# Nanobody design review: YhbY

The target is the bacterial RNA-binding protein YhbY.

Target sequence: MQLAGFQRKHLKGLAHGLKPIVFVGKEGLTDPVHDAVEEALLGHELIKVRFLDFKDQRKDLAEKLAKKSQSALVGMIGHLAILYRPHPEPEHRRVELPTKKDKKEKKKDK

Starting nanobody, numbered sequentially along its chain: QVQLVETGGGLVQPGGSLRLSCTASGFSVSKHIMTWYRQAPGKQRELVAVIFSRTGYTNYTDSVRGRFTISRDNTKNMVYLQMNSLKPEDTAVYYCNVYPSESWGQGTQVTVSS

Predicted structure:
């Protein structure tokens, strides 16, 4: 999934206030972790995953996690990976991505 | 209206046990990620435990791992935190919450003291 730079910035801003709810421990990307990520993405679309270890490997593991869940890796903040996947049904989507139209409307009233 | 009411706190000696209960109304705990948080005096609220609805995935902050167990009863629409081997540093107000809500109940006080 491809995200424009302003969309990544927007998602990082929204994620700042979120608490991580999926944790990757020393056992790595286990089936329960993958299943938890899937449930969290379906319910919330934008989540943070905390790596409890894996210093040099965190980004590679985060990319593998994003690939398997068919989500976008929005970015890394220290031990945290930010994942985004919009709900497949548009009427259930809660996280809005800004578009080029939204940027133009924000400048219009000045 | 979504409400969460925490009960079961109290005064207990170190090494003791307590079971906290969270009664939910206005939504089904079986369909949501449920959490316990705690806040000690002068400190920030911190995550203690999480339980997922579909997978049953659970996790805990390191300081309570192996001592605390989160669980739920879908028929009673309740979430529990079983706290064993309690230590003075577990003293806090405990809150349950439905992820990702920013609304908090009154919580239940747990005090671990000789």
């Amino acid at each position: 999934m491809q995200l424009a730079g302003f969309q990544r910035k927007h998602l990082k801003g929204l994620a700042h206030g979120l608490k991580p709810i999926v944790f990757v421990g020393k056992e790595g990307l286990t089936d329960p972790v993958h299943d938890a990520v899937e449930e969290a993405l379906l319910g919330h679309e934008l989540i943070k995953v905390r790596f409890l270890d894996f210093k040099d490997q965190r980004k590679d593991l985060a990319e593998k996690l994003a690939k398997k869940s068919q989500s976008a890796l929005v970015g890394m903040i220290g031990h945290l990976a930010i994942l985004y996947r919009p709900h497949p049904e548009p009427e259930h989507r809660r996280v809005e991505l800004p578009t080029k139209k939204d940027k133009k409307e924000k400048k219009k009233d000045k | 209206q979504v409400q969460l009411v925490e009960t079961g706190g109290g005064l207990v000696q170190p090494g003791g046990s307590l079971r906290l209960s969270c009664t939910a109304s206005g939504f089904s705990v079986s369909k949501h990620i449920m959490t316990w948080y705690r806040q000690a005096p002068g400190k920030q609220r911190e995550l203690v435990a999480v339980i997922f609805s579909r997978t049953g995935y659970t996790n805990y902050t390191d300081s309570v791992r192996g001592r605390f167990t989160i669980s739920r009863d879908n028929t009673k629409n309740m979430v529990y935190l079983q706290m064993n081997s309690l230590k003075p540093e577990d003293t806090a107000v405990y809150y349950c919450n439905v992820y990702p809500s920013e609304s908090w109940g009154q919580g239940t006080q747990v005090t671990v003291s000789s």

All structures and outcomes here are computed predictions, and none has been checked by experiment.

## Round 1: Y57F and Y99N

With Y57F and Y99N, predicted binding deteriorates sharply relative to the baseline, the starting nanobody. In the binder's CDR2, Y57 hydrogen-bonds to the backbone of target F23 and rests against A36, while Y99 in CDR3 lies against target I21 and H44. The mutations remove a hydroxyl and an aromatic ring, respectively, and the variant has no reliable pose. Either loss could be responsible.

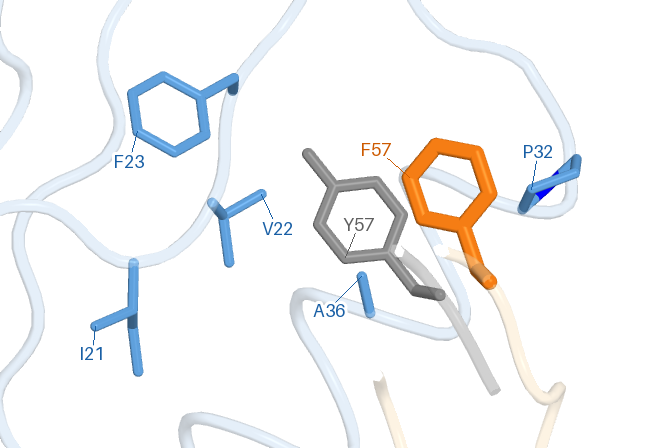
Y57F near target V22, F23 and A36, with the old side chain gray, the new one orange and target residues blue. In every panel, a dashed line is a polar contact in that particular model; the discussion ignores those that don't recur across predictions.

## Round 2: R54K and N59S

R54K with N59S probably makes a better binder. In CDR2, K54 keeps arginine's positive charge, its packing against the acidic target E39 and its backbone hydrogen bond to that residue. S59 meets target F23 as asparagine did. The unchanged contacts do not explain the gain, and the pair enters the baseline together.

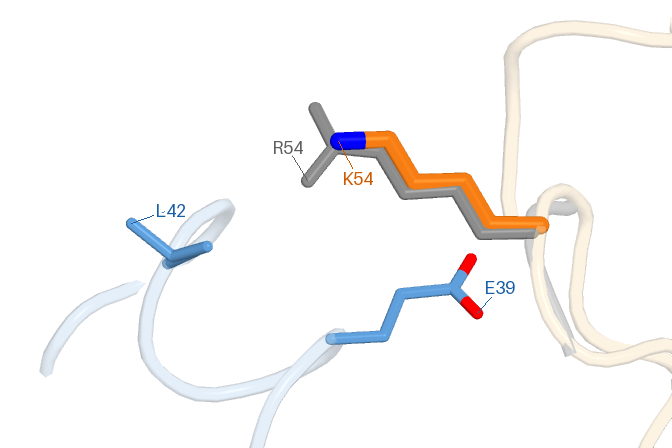
R54K beside target E39 and L42.

## Round 3: V50M and P100Y

In this model, V50M and P100Y appear to leave the nanobody much worse at binding. V50 in CDR2 sits against target I21, and P100 in CDR3 grazes target H44. Both replacements are larger, and no dependable complex emerges. Crowding or the loss of proline's rigidity may be involved.

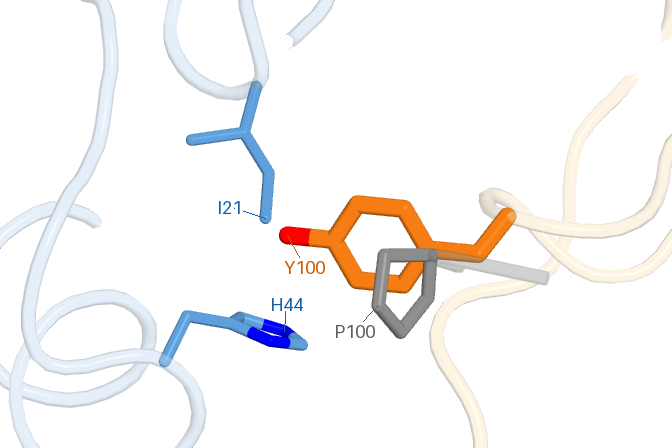
P100Y near target I21 and H44.

## Round 4: Y57P and Y99L

With Y57P and Y99L, predicted binding goes down steeply. The baseline's Y57 covers target V22, P32 and A36 and bonds to the F23 backbone. Proline offers neither that reach nor a hydroxyl, while leucine replaces the flat ring against target I21 and H44 with a branched chain. The model cannot place this variant with confidence.

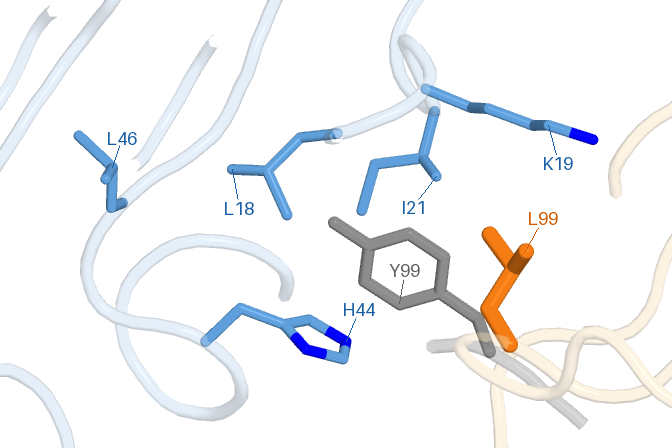
Y99L among target L18, I21, H44 and L46.

## Round 5: F52W and Y99N

Swap in F52W and Y99N, and the nanobody ends up a far weaker binder in the prediction. Its F52, in CDR2, nestles between target I21 and V22 and the helix carrying A36, E39 and A40. Tryptophan may be too large there, but Y99N also featured in round 1, so the lack of a settled pose cannot be pinned on F52W.

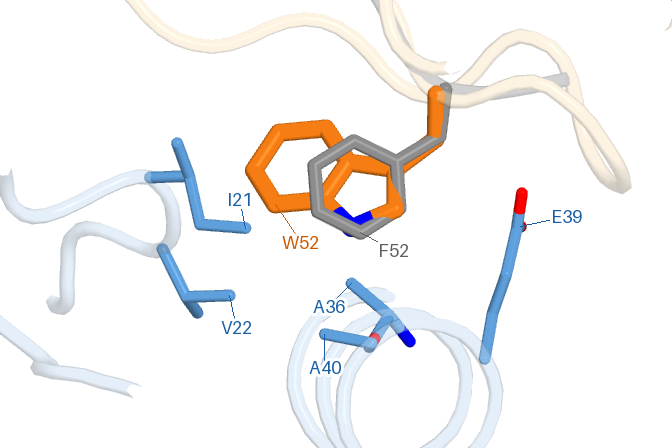
F52W laid onto the earlier design's pose, with target I21, V22, A36, E39 and A40.

## Round 6: S53H and Y99H

For S53H and Y99H, the predicted consequence for complex formation is a loss. H53 in CDR2 retains serine's backbone and side-chain hydrogen bonds to target E39, and H99 still lies against target I21 and H44. The contacts leave the decline unexplained, though histidine's smaller, more polar ring may suit I21 less well than tyrosine does.

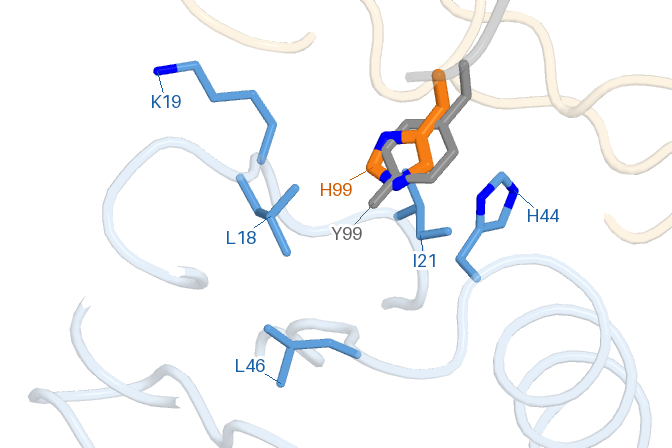
Y99H near target I21, H44 and L46.

## Round 7: F52R and T55S

Under F52R and T55S, modelled binding deteriorates badly. T55 in CDR2 touches target D35 and hydrogen-bonds to E39 through backbone and side chain, chemistry that serine could retain. Arginine, however, brings a charge to the largely nonpolar site that held F52. That seems the likelier reason no credible pose is found.

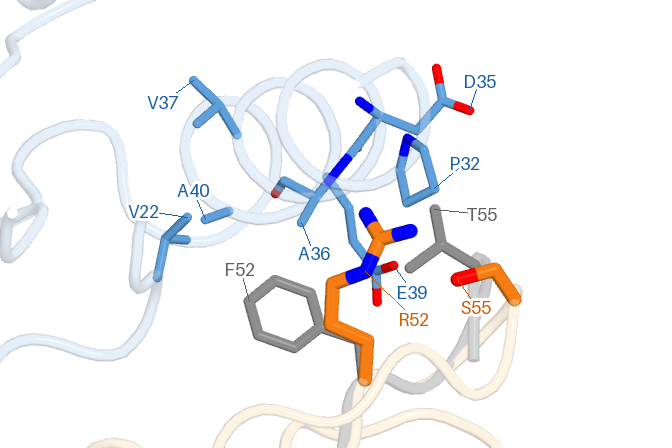
F52R and T55S laid onto the earlier design's pose, with target V22, D35, A36, E39 and A40.

## Round 8: F52Y and S53D

F52Y with S53D probably makes a much worse binder. Tyrosine adds a hydroxyl where the binder's F52 meets nonpolar target side chains, and aspartate puts a negative charge where S53 bonded to target E39. Burial of the hydroxyl and repulsion between the acids are both plausible, but the pose is too uncertain to say.

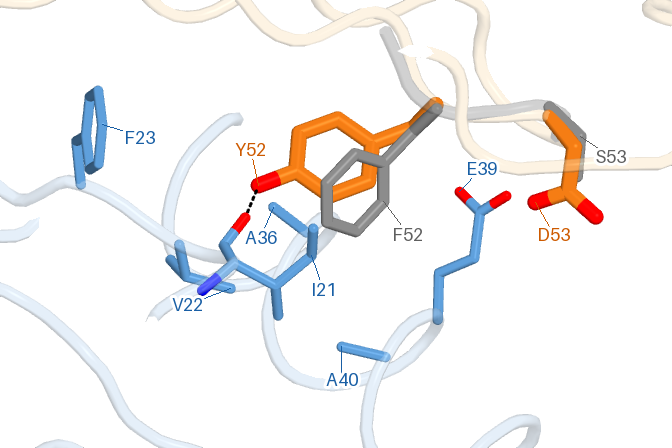
F52Y and S53D near target I21, V22, A36, E39 and A40.

## Round 9: S53W and Y99R

In this model, S53W and Y99R appear to leave the nanobody far less able to bind. A bulky indole replaces the small serine at target E39, and a flexible, charged chain replaces the ring against target I21 and H44. Either could disturb the fit, and no trustworthy pose remains to show new contacts.

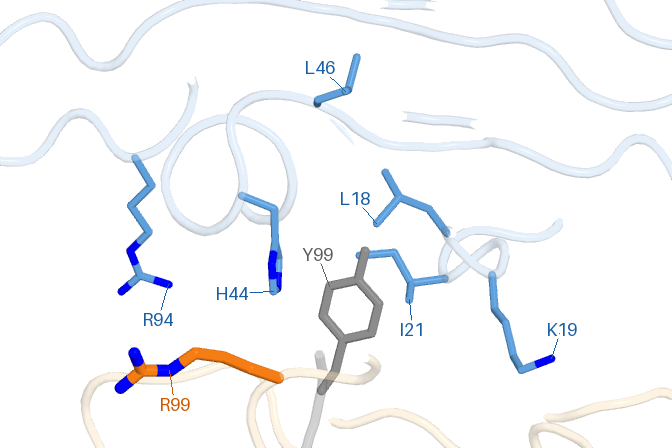
Y99R near target K19, I21, H44 and R94.

## Round 10: V50Y and S53L

With V50Y and S53L, expected binding falls a long way. Both enlarge CDR2 side chains, the first against target I21 and the second beside target E39, where leucine has no polar group to offer. The complex is again poorly defined, which may reflect limited room at either position.

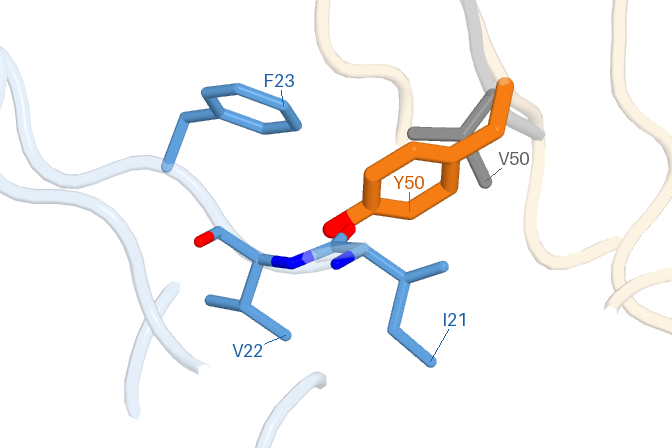
V50Y laid onto the earlier design's pose, with target I21, V22 and F23.

## Round 11: S53A and T55S

Swap in S53A and T55S, and the nanobody ends up a stronger predicted binder. A53 gives up the side-chain hydrogen bond to target E39 but keeps the backbone one. S55 preserves threonine's bonds to E39 and its contact with D35, and the binder's V50 now meets target F23. Smaller side chains may let the loop settle more comfortably, and the hydroxyl at 53 seems dispensable. Both mutations join the baseline.

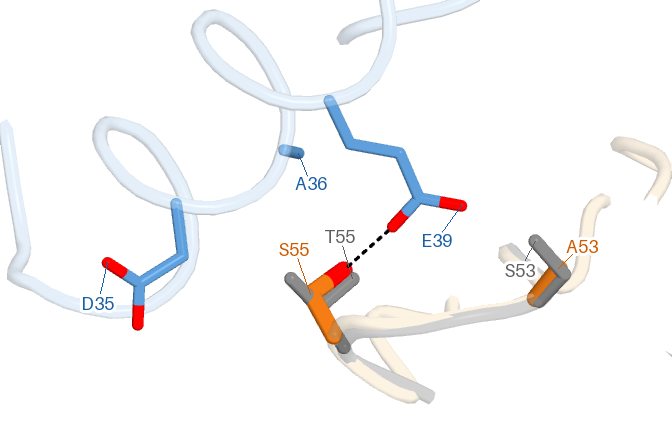
T55S and S53A beside target D35, A36 and E39.

## Round 12: V29I and V50I

The computed consequence of V29I and V50I is a gain in complex formation. Position 29, in CDR1, makes no lasting target contact before or after. I50 rests against target I21 where valine met F23, and the binder's P100 eases away from target H44. A slightly larger branched side chain may fit this nonpolar strand better, although I29 could help indirectly. Both are carried forward.

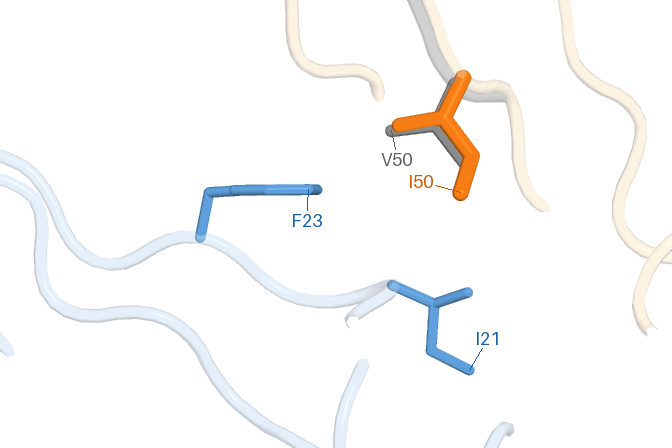
V50I beside target I21 and F23.

## Round 13: K54G and S55Q

With K54G and S55Q, predicted binding deteriorates markedly. G54 keeps its backbone bond to target E39 but loses lysine's packing and charge. Q55 still touches target D35, yet no longer hydrogen-bonds to E39. A new salt bridge from binder E102 to target K19 does not compensate, suggesting that the hold on E39 matters more.

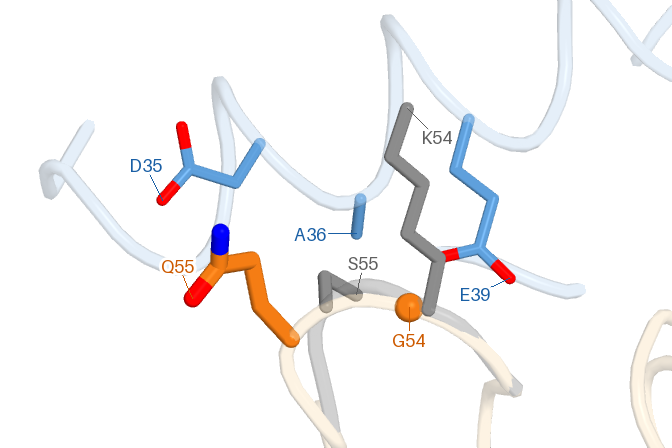
S55Q and K54G near target D35, A36 and E39.

## Round 14: I33S and S55H

I33S with S55H probably makes a far worse binder. In CDR1, I33 only brushes target I21 and H44, whereas S33 hydrogen-bonds to H44. H55 still bonds to target E39 but leans on it instead of D35, and the pose shifts. Binder Y57 gains contact with D35 and E39, and S59 bonds to the target's F23 backbone. Meanwhile F52 and Y57 leave target V22, and A53 loses its bond to E39. These losses seem to outweigh the new contacts.

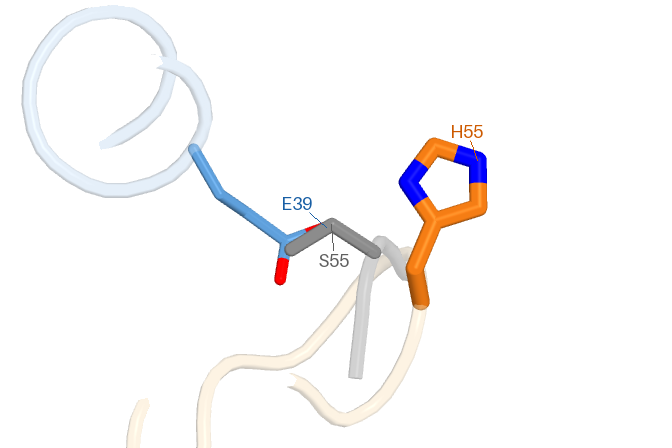
S55H beside target E39, with the old binder laid onto the new pose.

## Round 15: Y57W and Y99L

In this model, Y57W and Y99L appear to leave the nanobody much poorer at binding. Tryptophan is bulkier than the tyrosine fitted against target V22, P32 and A36, and lacks its hydroxyl for the F23 backbone. No convincing pose results. Y99L is shared with round 4, so it could account for both declines.

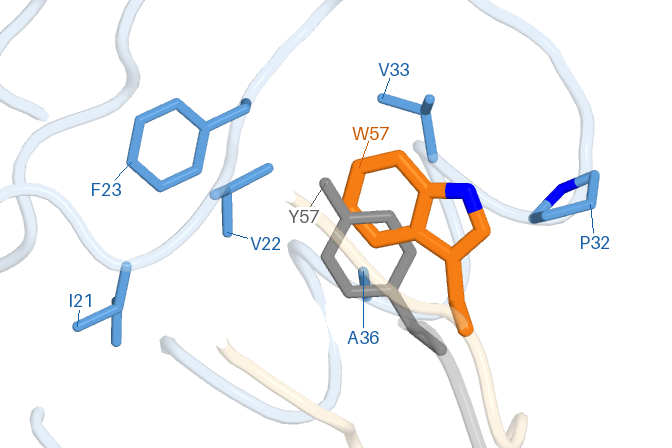
Y57W near target V22, F23, P32 and A36.

## Round 16: S55T and P100G

With S55T and P100G, computed binding goes down heavily. T55 reproduces serine's contacts with target D35 and E39, while G100 loses proline's light touch on target H44. Binder I33 settles against target I21, and Y99 bonds to the target's K19 backbone. These small changes do not explain so large a drop. Earlier baselines carried threonine, so a looser CDR3 is the likelier, though unproven, cause.

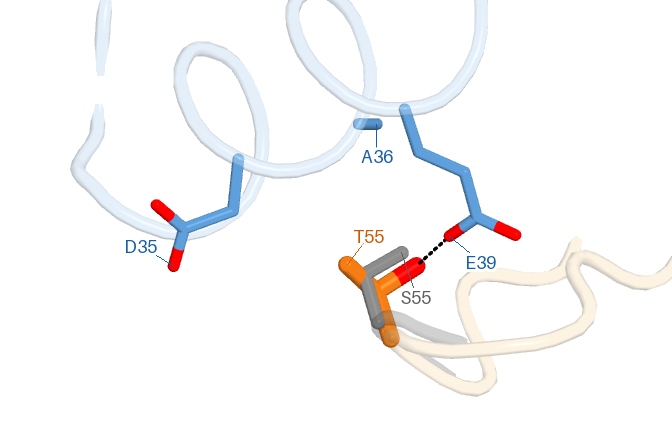
S55T beside target D35, A36 and E39.

## Round 17: Y99E and P100Q

Swap in Y99E and P100Q, and the nanobody is expected to bind far more weakly. E99 touches and hydrogen-bonds to target H44 but abandons I21. Q100 moves from H44 to target L18 and I21, and in the shifted pose binder Y57 reaches target V33. Flexible polar chains seem a poor substitute for the tyrosine ring and rigid proline.

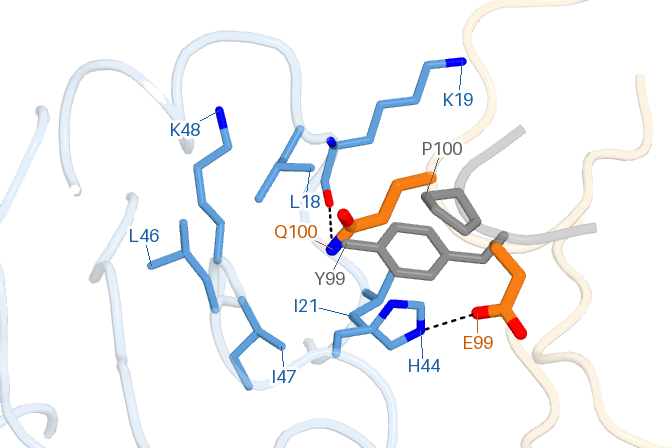
Y99E and P100Q near target L18, I21 and H44.

## Round 18: K31V and S59N

For K31V and S59N, the prediction shows essentially no difference in complex formation, and the baseline stands. Neither residue at CDR1 position 31 holds a steady target contact, and N59 meets target F23 as serine does. The salt bridge from binder E102 to target K19 reappears without evident benefit. Position 59 seems to accept either small polar residue.

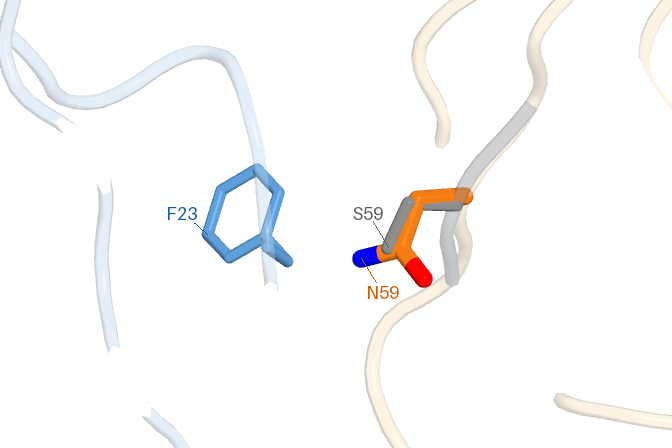
S59N beside target F23.

## What the target wants

The best design comes from round 12 and carries V29I, V50I, S53A, R54K, T55S and N59S. It has a confidently modelled interface and is predicted to bind far better than the starting nanobody.

Final sequence: QVQLVETGGGLVQPGGSLRLSCTASGFSISKHIMTWYRQAPGKQRELVAIIFAKSGYTSYTDSVRGRFTISRDNTKNMVYLQMNSLKPEDTAVYYCNVYPSESWGQGTQVTVSS

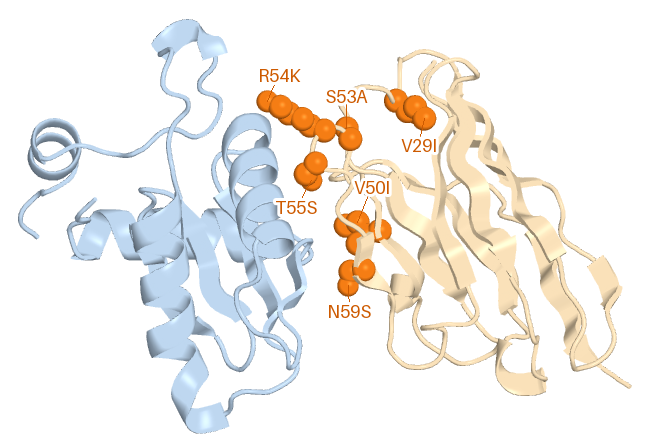
The final complex, with the target pale blue, the binder pale orange and side chains that differ from the start as orange spheres.

The predictions favor an interface carried mainly by CDR2. Binder F52 spans the target's I21–V22 strand and the A36–A40 helix, while Y57 covers V22, P32 and A36 and bonds to the F23 backbone. Isoleucine suits position 50 against target I21, and framework L47 and a small polar residue at 59 meet target F23.

At target E39, the predictions favor backbone hydrogen bonds from binder positions 53 to 55, with a small residue at 53, lysine at 54 and a short hydroxyl side chain at 55. In CDR3, they favor Y99 against target I21 and H44, followed by P100.

Every variant replacing F52, Y57, Y99 or P100 is predicted to bind worse, although mutations always come in pairs, so individual effects remain inferences. The predictions also argue against much larger residues at 50, 53 or 55, an acid beside target E39, and new polar contacts gained at the expense of the existing packing.